Biochemist: How does a nanobody grip a surface that is mostly charged and polar? This site on the DUF2513 domain-containing protein from Gemella mixes acids, arginines and asparagines, and each group buried needs a partner to replace water.

The target sequence is: MKLNFDLIRELLLECESKSNDSKLSQSEIDVFIRNNDYSLEEVAYHIQRLLEAGFVKGKVEILNGLIVIYRISCITWDGHHFLDTIRSEKVWDTAKKVSKELGIRSLSAFFQIATTTASQMITNYL

The starting nanobody is: DVQLQASGGGSVQAGGSLRLSCVASQNIANVYGAGWYRQVPGSQRERVALIRNGKPKPAGSVEGRFTISRDNAKNSIYLQMNNLKPEDSAVYYCRAIFSYIYWGQGTQVTVSS

The two are predicted to dock like this:
Amino acid sequence: MKLNFDLIRELLLECESKSNDSKLSQSEIDVFIRNNDYSLEEVAYHIQRLLEAGFVKGKVEILNGLIVIYRISCITWDGHHFLDTIRSEKVWDTAKKVSKELGIRSLSAFFQIATTTASQMITNYL
Amino acid sequence: DVQLQASGGGSVQAGGSLRLSCVASQNIANVYGAGWYRQVPGSQRERVALIRNGKPKPAGSVEGRFTISRDNAKNSIYLQMNNLKPEDSAVYYCRAIFSYIYWGQGTQVTVSS
Repeated sequence: MKLNFDLIRELLLECESKSNDSKLSQSEIDVFIRNNDYSLEEVAYHIQRLLEAGFVKGKVEILNGLIVIYRISCITWDGHHFLDTIRSEKVWDTAKKVSKELGIRSLSAFFQIATTTASQMITNYL
Repeated sequence: DVQLQASGGGSVQAGGSLRLSCVASQNIANVYGAGWYRQVPGSQRERVALIRNGKPKPAGSVEGRFTISRDNAKNSIYLQMNNLKPEDSAVYYCRAIFSYIYWGQGTQVTVSS
């Protein structure tokens, strides 16, 4: 399954919108799936990528090809930094464009591009 | 800070039509996603239609009777509601995804038999 950066951003924004420590329970993830017209397979895959990147804490458990546990317990410090970096439309659009041109498919490499873009915009602003 | 203002609700008889409008306080040309949702008291909010990356996706529950669209020149997101049924009675909310998730205030739709 191919990494969907828009789904990554939507998941983090959904967590941030919760007043309770950026938590998404399994039932709240089911609501997110319905409200945004995704599949559980897609969402579980992207939560796994967020866990691997250290951007969230939580769990995804797959038994015999079935997704049986899926939750986000919080956004980490690194996850908040990532979200704030890509919050700007200009940073977001530039990072997606550069990642496509370079064939980048990893979240960590995407974050490096976004960080570089944001740093250049801050320098130009000052 | 984006403000969304939903309007166009009202009372209609079954079989009638309404057009809901959601006006944004800033340019929506680069909105990643937007949608319309409805809620009856005591129930969870239900997706009615969304636009993601310019592609409209109405919910199956509205059976093709509703069309979501947007007009970038007017900073507006519309929901055209046709062949209305009493079960469509609800408060309707618009939602947009910019730098944050923004919700509009609701507009009441009441469909009488």

Structural biologist: The structures and binding effects here are all a prediction model's estimates, presumably sensible but never measured. Numbering is sequential along each chain, with no antibody scheme. Every mutant is compared with the parent sequence, the best design so far.

Biochemist: In the binder's CDR3, Tyr100 packs against target Glu16 and Arg87, and Ile101 against Leu13. What about Tyr100 to Phe with Ile101 to Leu?

Structural biologist: Predicted binding is much weaker, with no reliable docking. Either the missing hydroxyl or the shifted branch could matter.

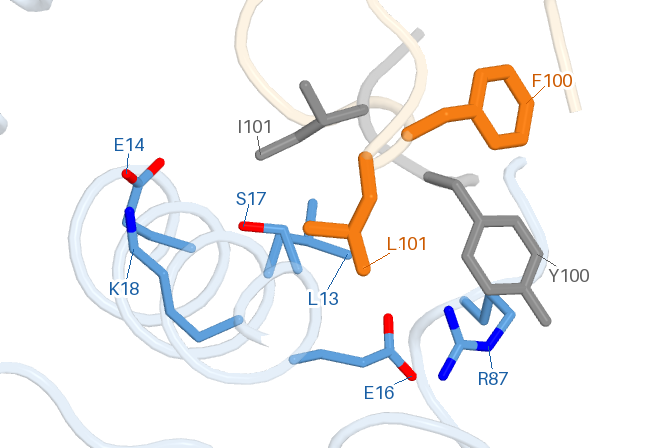
Tyr100 to Phe and Ile101 to Leu overlaid on the parent pose near Leu13, Glu16 and Arg87, with old side chains gray, new ones orange and target residues blue. Dashes in these pictures mark polar contacts in a single prediction; only those that persist from model to model count as bonds in the text.

Biochemist: Take Leu50 to Val, Arg95 to Lys and Ser99 to Thr. Leu50 in CDR2 packs on target Asn36, Arg95 in CDR3 hydrogen-bonds to it, and Ser99 rests on Arg87, bonding through its backbone.

Structural biologist: This is expected to be a far weaker binder, and its placement is uncertain. The swaps are conservative, but two disturb partners of Asn36 at once.

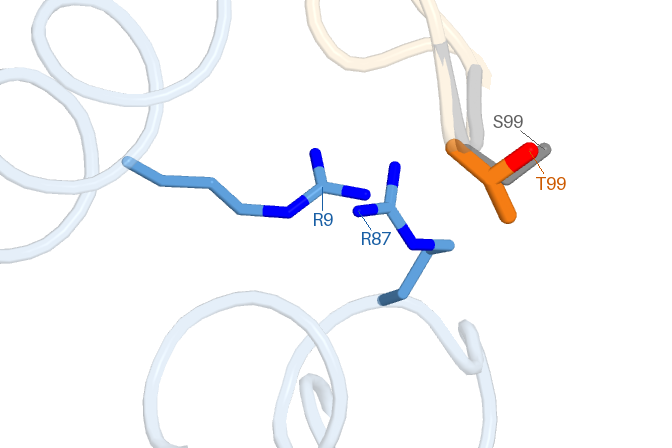
Ser99 to Thr overlaid on the parent pose, with target Arg9 and Arg87.

Biochemist: And Ser99 to Arg, Tyr100 to Phe and Ile101 to Val, along the stretch touching target Arg87, Glu16 and Leu13?

Structural biologist: Predicted binding is far weaker, without a trustworthy pose. An arginine beside Arg87 might be repelled, though the swaps can't be separated.

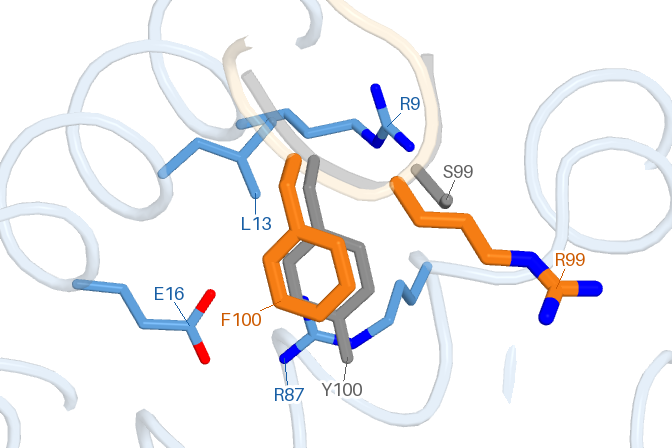
Ser99 to Arg and Tyr100 to Phe near target Arg9, Leu13, Glu16 and Arg87.

Biochemist: What if the only swap is Ser99 to Phe, against target Arg87?

Structural biologist: That alone makes predicted binding much weaker and leaves the docking unresolved. A small polar residue may suit the loop's close approach to Arg87 better.

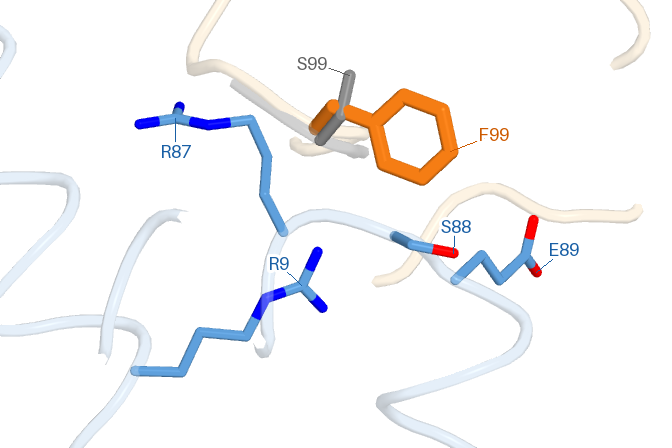
Ser99 to Phe beside target Arg87, Ser88 and Glu89.

Biochemist: Asn30 in CDR1 packs on and hydrogen-bonds to target Glu89, while Asn53 in CDR2 grazes Asp6. What if both become Lys?

Structural biologist: The mutant is expected to be a weaker binder. Lys30 keeps only the packing, and Lys53 still just grazes Asp6. Binder Tyr32 loses its bond to Glu10 and gains packing on Trp92. Neither lysine forms a salt bridge, so the added charge apparently buys little.

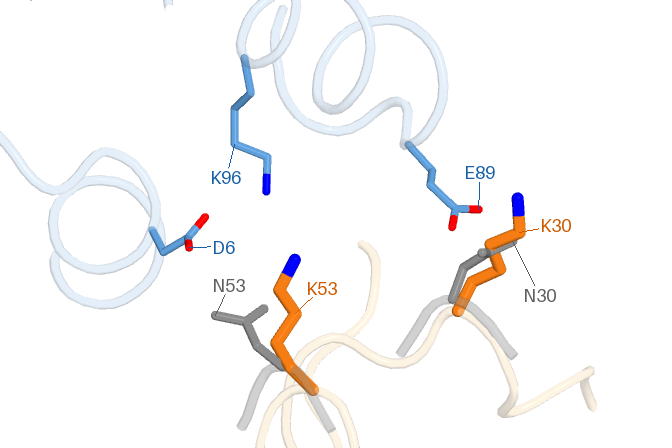
Asn30 to Lys and Asn53 to Lys, with target Asp6, Glu89 and Lys96.

Biochemist: Arg52 in CDR2 forms a salt bridge with target Glu10, bonds to the Asn36 backbone and Tyr38, and packs on Tyr38. How does Arg52 to Trp fare?

Structural biologist: Predicted binding is far weaker, and no dependable complex emerges. A rigid, neutral indole probably can't replace a guanidinium that donates hydrogen bonds in several directions.

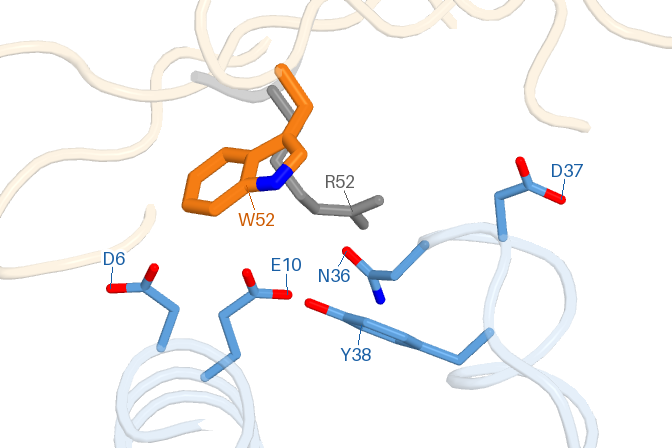
Arg52 to Trp overlaid on the parent pose, near target Glu10, Asn36 and Tyr38.

Biochemist: Consider Lys57 to Glu, Tyr100 to Phe and Ile101 to Tyr. Lys57 in CDR2 brushes target Asp37; the others meet Glu16, Arg87 and Leu13.

Structural biologist: Expect a much weaker binder, with no settled orientation. Glu57 might repel Asp37, or Tyr101 might crowd Leu13. Phe100 has so far always come with other swaps, so its role is unclear.

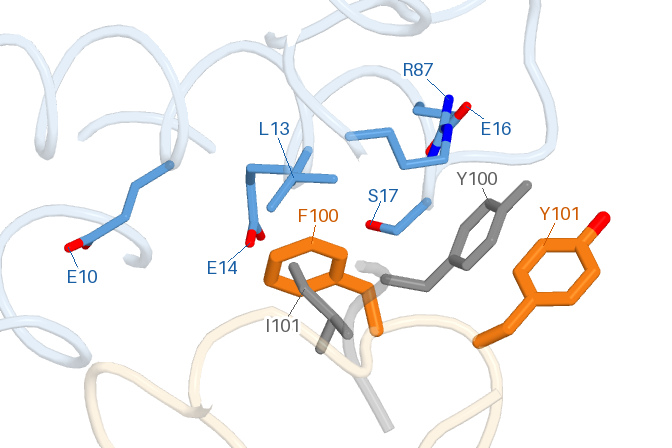
Tyr100 to Phe and Ile101 to Tyr overlaid on the parent pose, near target Leu13, Glu16 and Arg87.

Biochemist: Tyr32 in CDR1 packs on target Asp6 and Glu10, bonding to the latter, and Ile97 in CDR3 also packs on Glu10. Suppose both become Glu?

Structural biologist: Predicted binding is much weaker, and the model can't place the nanobody reliably. The swaps trade packing surface for carboxylates facing an acidic patch, where repulsion is likely.

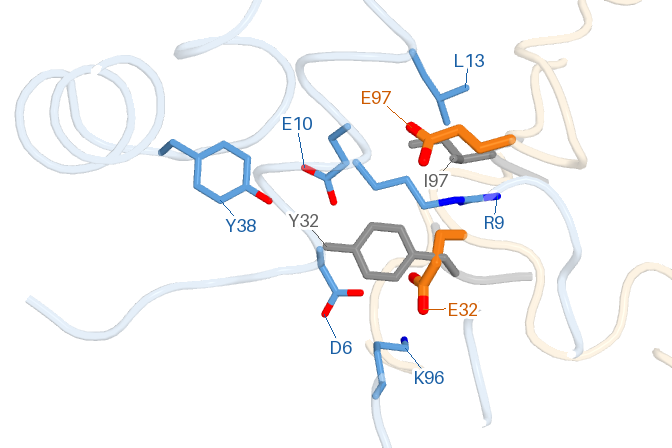
Tyr32 to Glu and Ile97 to Glu near target Asp6 and Glu10.

Biochemist: What does Tyr100 to Asn do, where the ring lies against target Glu16 and Arg87?

Structural biologist: It gives weaker predicted binding. Asn100 only skims Leu13 and Glu16, although binder Ile101 gains packing on Glu14. This position seems to need enough reach to cover Arg87.

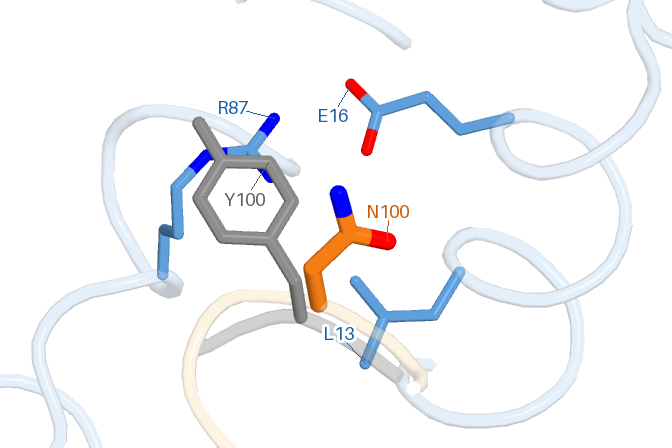
Tyr100 to Asn, with target Leu13, Glu16 and Arg87.

Biochemist: How about Leu50 to Asn with Phe98 to Trp? Leu50 packs on target Asn36, and the backbone of Phe98, in CDR3, bonds to Arg9.

Structural biologist: The pair is expected to make a weaker binder. Trp98 keeps the backbone bond, but Asn50 hardly reaches Asn35 and Asn36, and binder Ile97 comes off Glu10. Lost packing is a plausible cause.

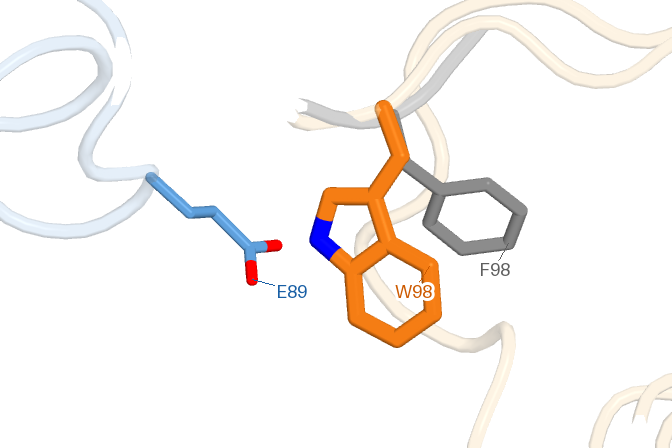
Phe98 to Trp beside target Glu89.

Biochemist: Now Leu50 to His, Ser99 to Asp and Ile101 to Arg, at the contacts with target Asn36, Arg87 and Leu13.

Structural biologist: Predicted binding is far weaker, with no convincing pose. Asp99 might look complementary to Arg87, but two hydrophobic side chains disappear with it, so the cause is ambiguous.

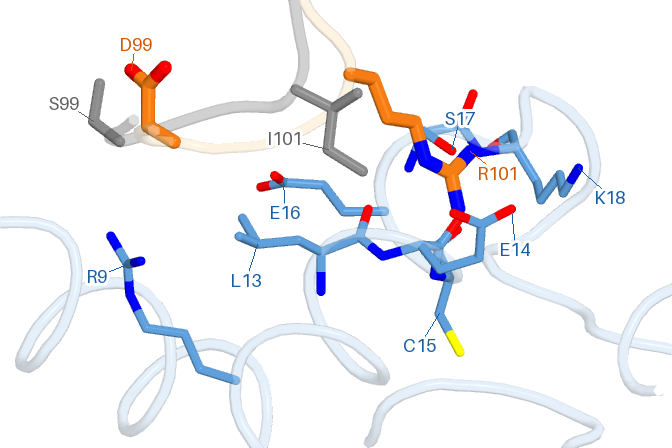
Ile101 to Arg and Ser99 to Asp overlaid on the parent pose, near target Arg9, Leu13 and Glu14.

Biochemist: And Ser99 to Asn with Ile101 to Val, facing target Arg87 and Leu13?

Structural biologist: This is expected to be a much weaker binder, again without reliable docking. Even modest changes may upset the fit of this part of CDR3.

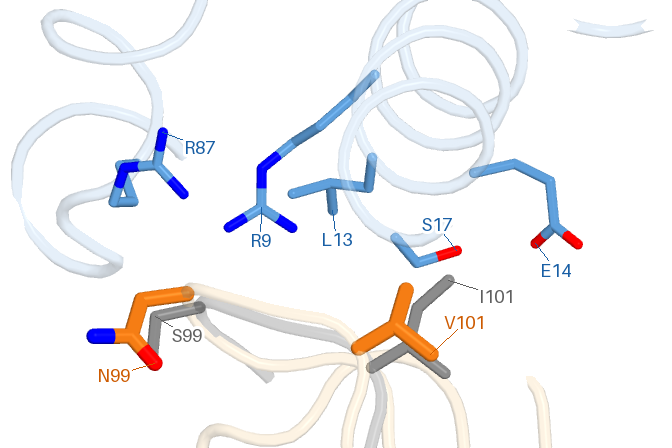
Ser99 to Asn and Ile101 to Val, with target Arg9, Leu13 and Arg87.

Biochemist: What about Asn30 to Ser and Lys57 to Phe? Asn30 bonds to and packs on target Glu89, while Lys57 scarcely meets Asp37.

Structural biologist: Predicted binding is stronger, and this becomes the parent sequence. Phe57 packs on Asp37. Ser30 keeps the packing without the hydrogen bond, and binder Ile97 loses its Glu10 contact. The new surface at 57 may outweigh those losses, though neither swap is isolated.

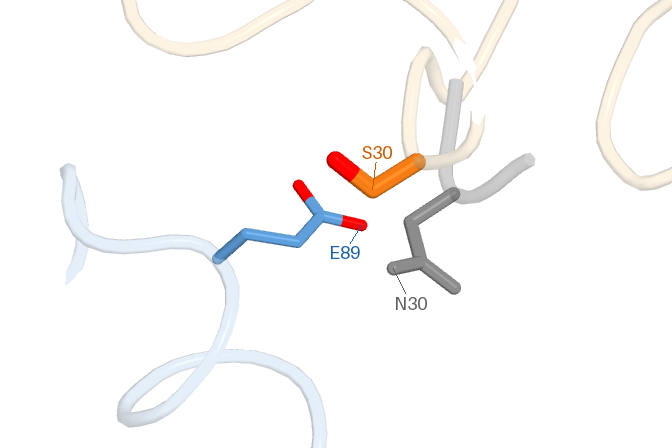
Asn30 to Ser beside target Glu89.

Biochemist: Gly33 in CDR1 has no consistent contact with the target. What happens with Gly33 to Asn?

Structural biologist: The mutant is expected to be a stronger binder, so Asn33 is carried forward. It hydrogen-bonds to target Glu10 and Asn36. An amide can both donate and accept, which probably suits the space between these polar groups.

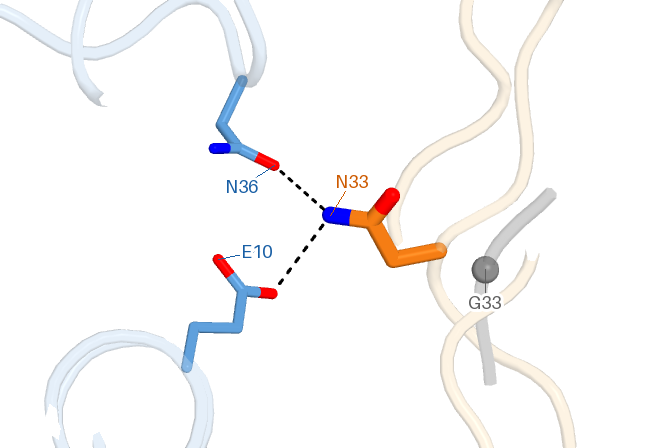
Gly33 to Asn, with target Glu10 and Asn36.

Biochemist: Suppose Phe98 and Tyr100 both become Arg. Phe98 bonds to target Arg9 through its backbone; Tyr100 packs on Glu16 and Arg87.

Structural biologist: Predicted binding is stronger, and both swaps enter the parent sequence. Arg98 keeps the backbone bond and packs on Glu89, which binder Ser30 leaves. Arg100 still packs on Arg87, despite their like charges. Binder Ser99 adds a bond to the Arg87 backbone, and the backbones of framework Arg45 and Arg47 bond to Asn35. Arg98 may suit its acidic neighbor, but the credit can't be divided.

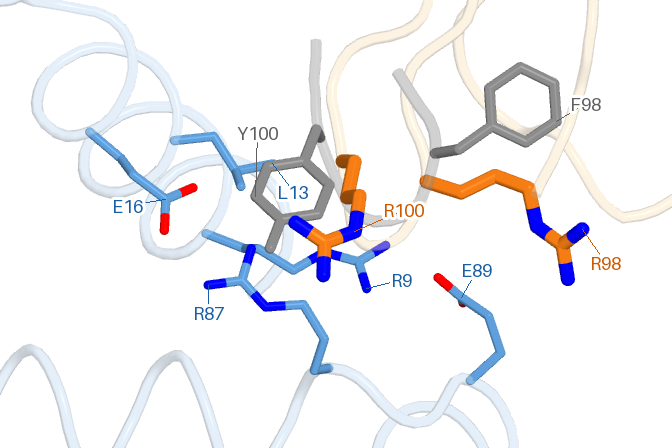
Phe98 to Arg and Tyr100 to Arg, with target Arg9, Arg87 and Glu89.

Biochemist: Take Phe57 to His, Arg98 to Asp and Ser99 to Tyr. Phe57 packs on target Asp37, Arg98 engages Arg9 and Glu89, and Ser99 now bonds to both Arg87 and Glu89.

Structural biologist: Expect a weaker binder. His57 packs on and bonds to Asp37, but Asp98 only brushes Arg9 and Trp92. Tyr99 takes over the backbone bond to Arg9 and packs on Arg87, Glu89 and Trp92, without serine's bonds. Binder Asn33 also loses its bond to Glu10. A ring can evidently fit at 99, but the rearranged hydrogen bonding may cost more than it gains.

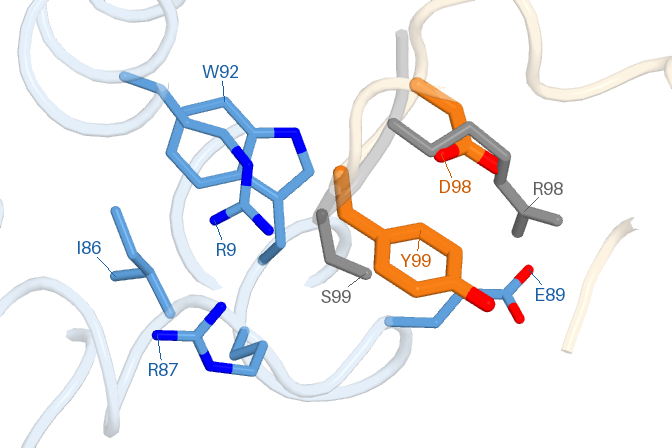
Ser99 to Tyr and Arg98 to Asp near target Arg9, Arg87, Glu89 and Trp92.

Biochemist: And Arg95 to Lys with Arg98 to Leu? Arg95 bonds to target Asn36; Arg98 bonds to Arg9 and packs on Glu89.

Structural biologist: Predicted binding is essentially unchanged, so the parent sequence stays. Leu98 preserves both contacts, suggesting that charge is optional there. Lys95 barely reaches Asn36, but binder Asn33 gains bonding to it and packing on Glu10, perhaps compensating. Binder Tyr32 leaves Glu10 and bonds to Asn4.

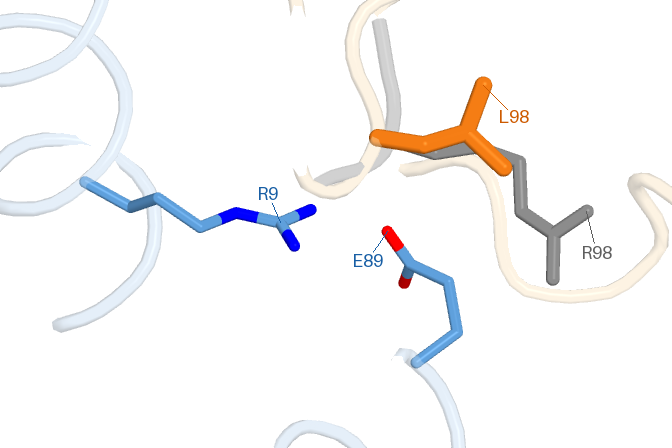
Arg98 to Leu, with target Arg9 and Glu89.

Biochemist: Consider Asn53 to Asp, Phe57 to Leu and Arg100 to Tyr. They respectively graze target Asp6, pack on Asp37 and lie against Arg87.

Structural biologist: This is expected to be a stronger binder and becomes the parent sequence. Asp53 makes no lasting contact, Leu57 keeps the packing, and Tyr100 covers Arg87 without a like charge, which may help. Binder Asn33 gains packing on Glu10 and bonding to Asn36, while Tyr32's bond to Glu10 and the backbone bonds from Arg45 and Arg47 disappear. No one swap can claim the gain.

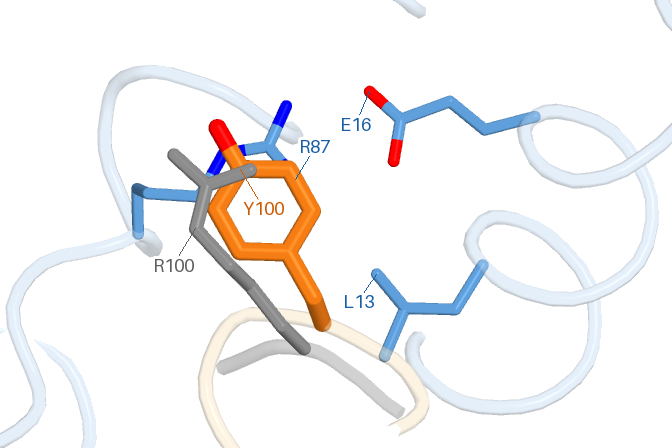
Arg100 to Tyr, with target Leu13, Glu16 and Arg87.

Biochemist: What about Tyr32 to Phe, Asn33 to Ser and Leu50 to Gly? Tyr32 packs on target Asp6 and Glu10, Asn33 bridges Glu10 and Asn36, and Leu50 packs on Asn36.

Structural biologist: Predicted binding is much weaker. Phe32 keeps its packing, but Ser33 and Gly50 lose steady contact. In the framework, Tyr37 loses its bond to the Asn35 backbone, and Arg47 shifts there from Arg34, giving up packing on Asp37. Binder Pro58 meets Asp37, while Asp53 comes close to the like-charged Asp6. Removing two partners of Asn36 probably loosens the interface.

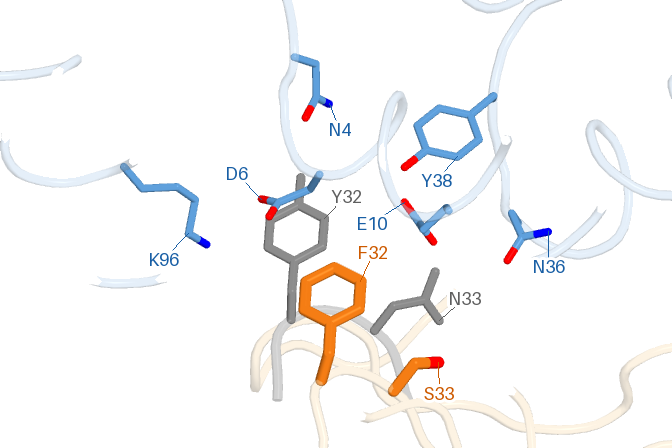
Tyr32 to Phe and Asn33 to Ser, with target Asp6, Glu10 and Asn36.

Biochemist: Which design comes out best overall?

Structural biologist: The one carrying Asn30 to Ser, Gly33 to Asn, Asn53 to Asp, Lys57 to Leu and Phe98 to Arg, with Tyr100 restored. Its interface is modelled confidently, and predicted binding is far stronger than at the start.

Its sequence is: DVQLQASGGGSVQAGGSLRLSCVASQNIASVYNAGWYRQVPGSQRERVALIRDGKPLPAGSVEGRFTISRDNAKNSIYLQMNNLKPEDSAVYYCRAIRSYIYWGQGTQVTVSS

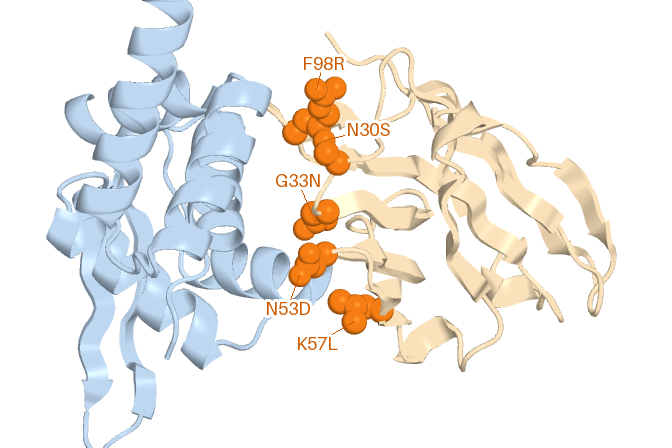
The final complex, with the target pale blue, the binder pale orange and side chains differing from the start as orange spheres.

Biochemist: So what does this target want from a binder?

Structural biologist: The predictions favor surrounding target Glu10 and Asn36 with hydrogen bonding and packing: an amide at binder position 33, a ring at 32, and hydrophobic Leu50 and Ile97, with Arg95 more negotiable. Along the target's stretch from Arg34 to Tyr38, they favor Arg52, framework Tyr37 and Arg47, and a neutral packing residue at 57. In CDR3, they favor backbone bonds from 98 and 99 to Arg9, Arg87 and Glu89, with Arg or Leu at 98, serine at 99, a long side chain such as tyrosine over Arg87, and Ile101 against Leu13.

They disfavor replacing Ser99 or Arg52 and shortening 100 to Asn. On evidence from combined swaps only, avoid acids facing Glu10, changes to Leu50 or Ile101, and stripping Asn36 of its partners.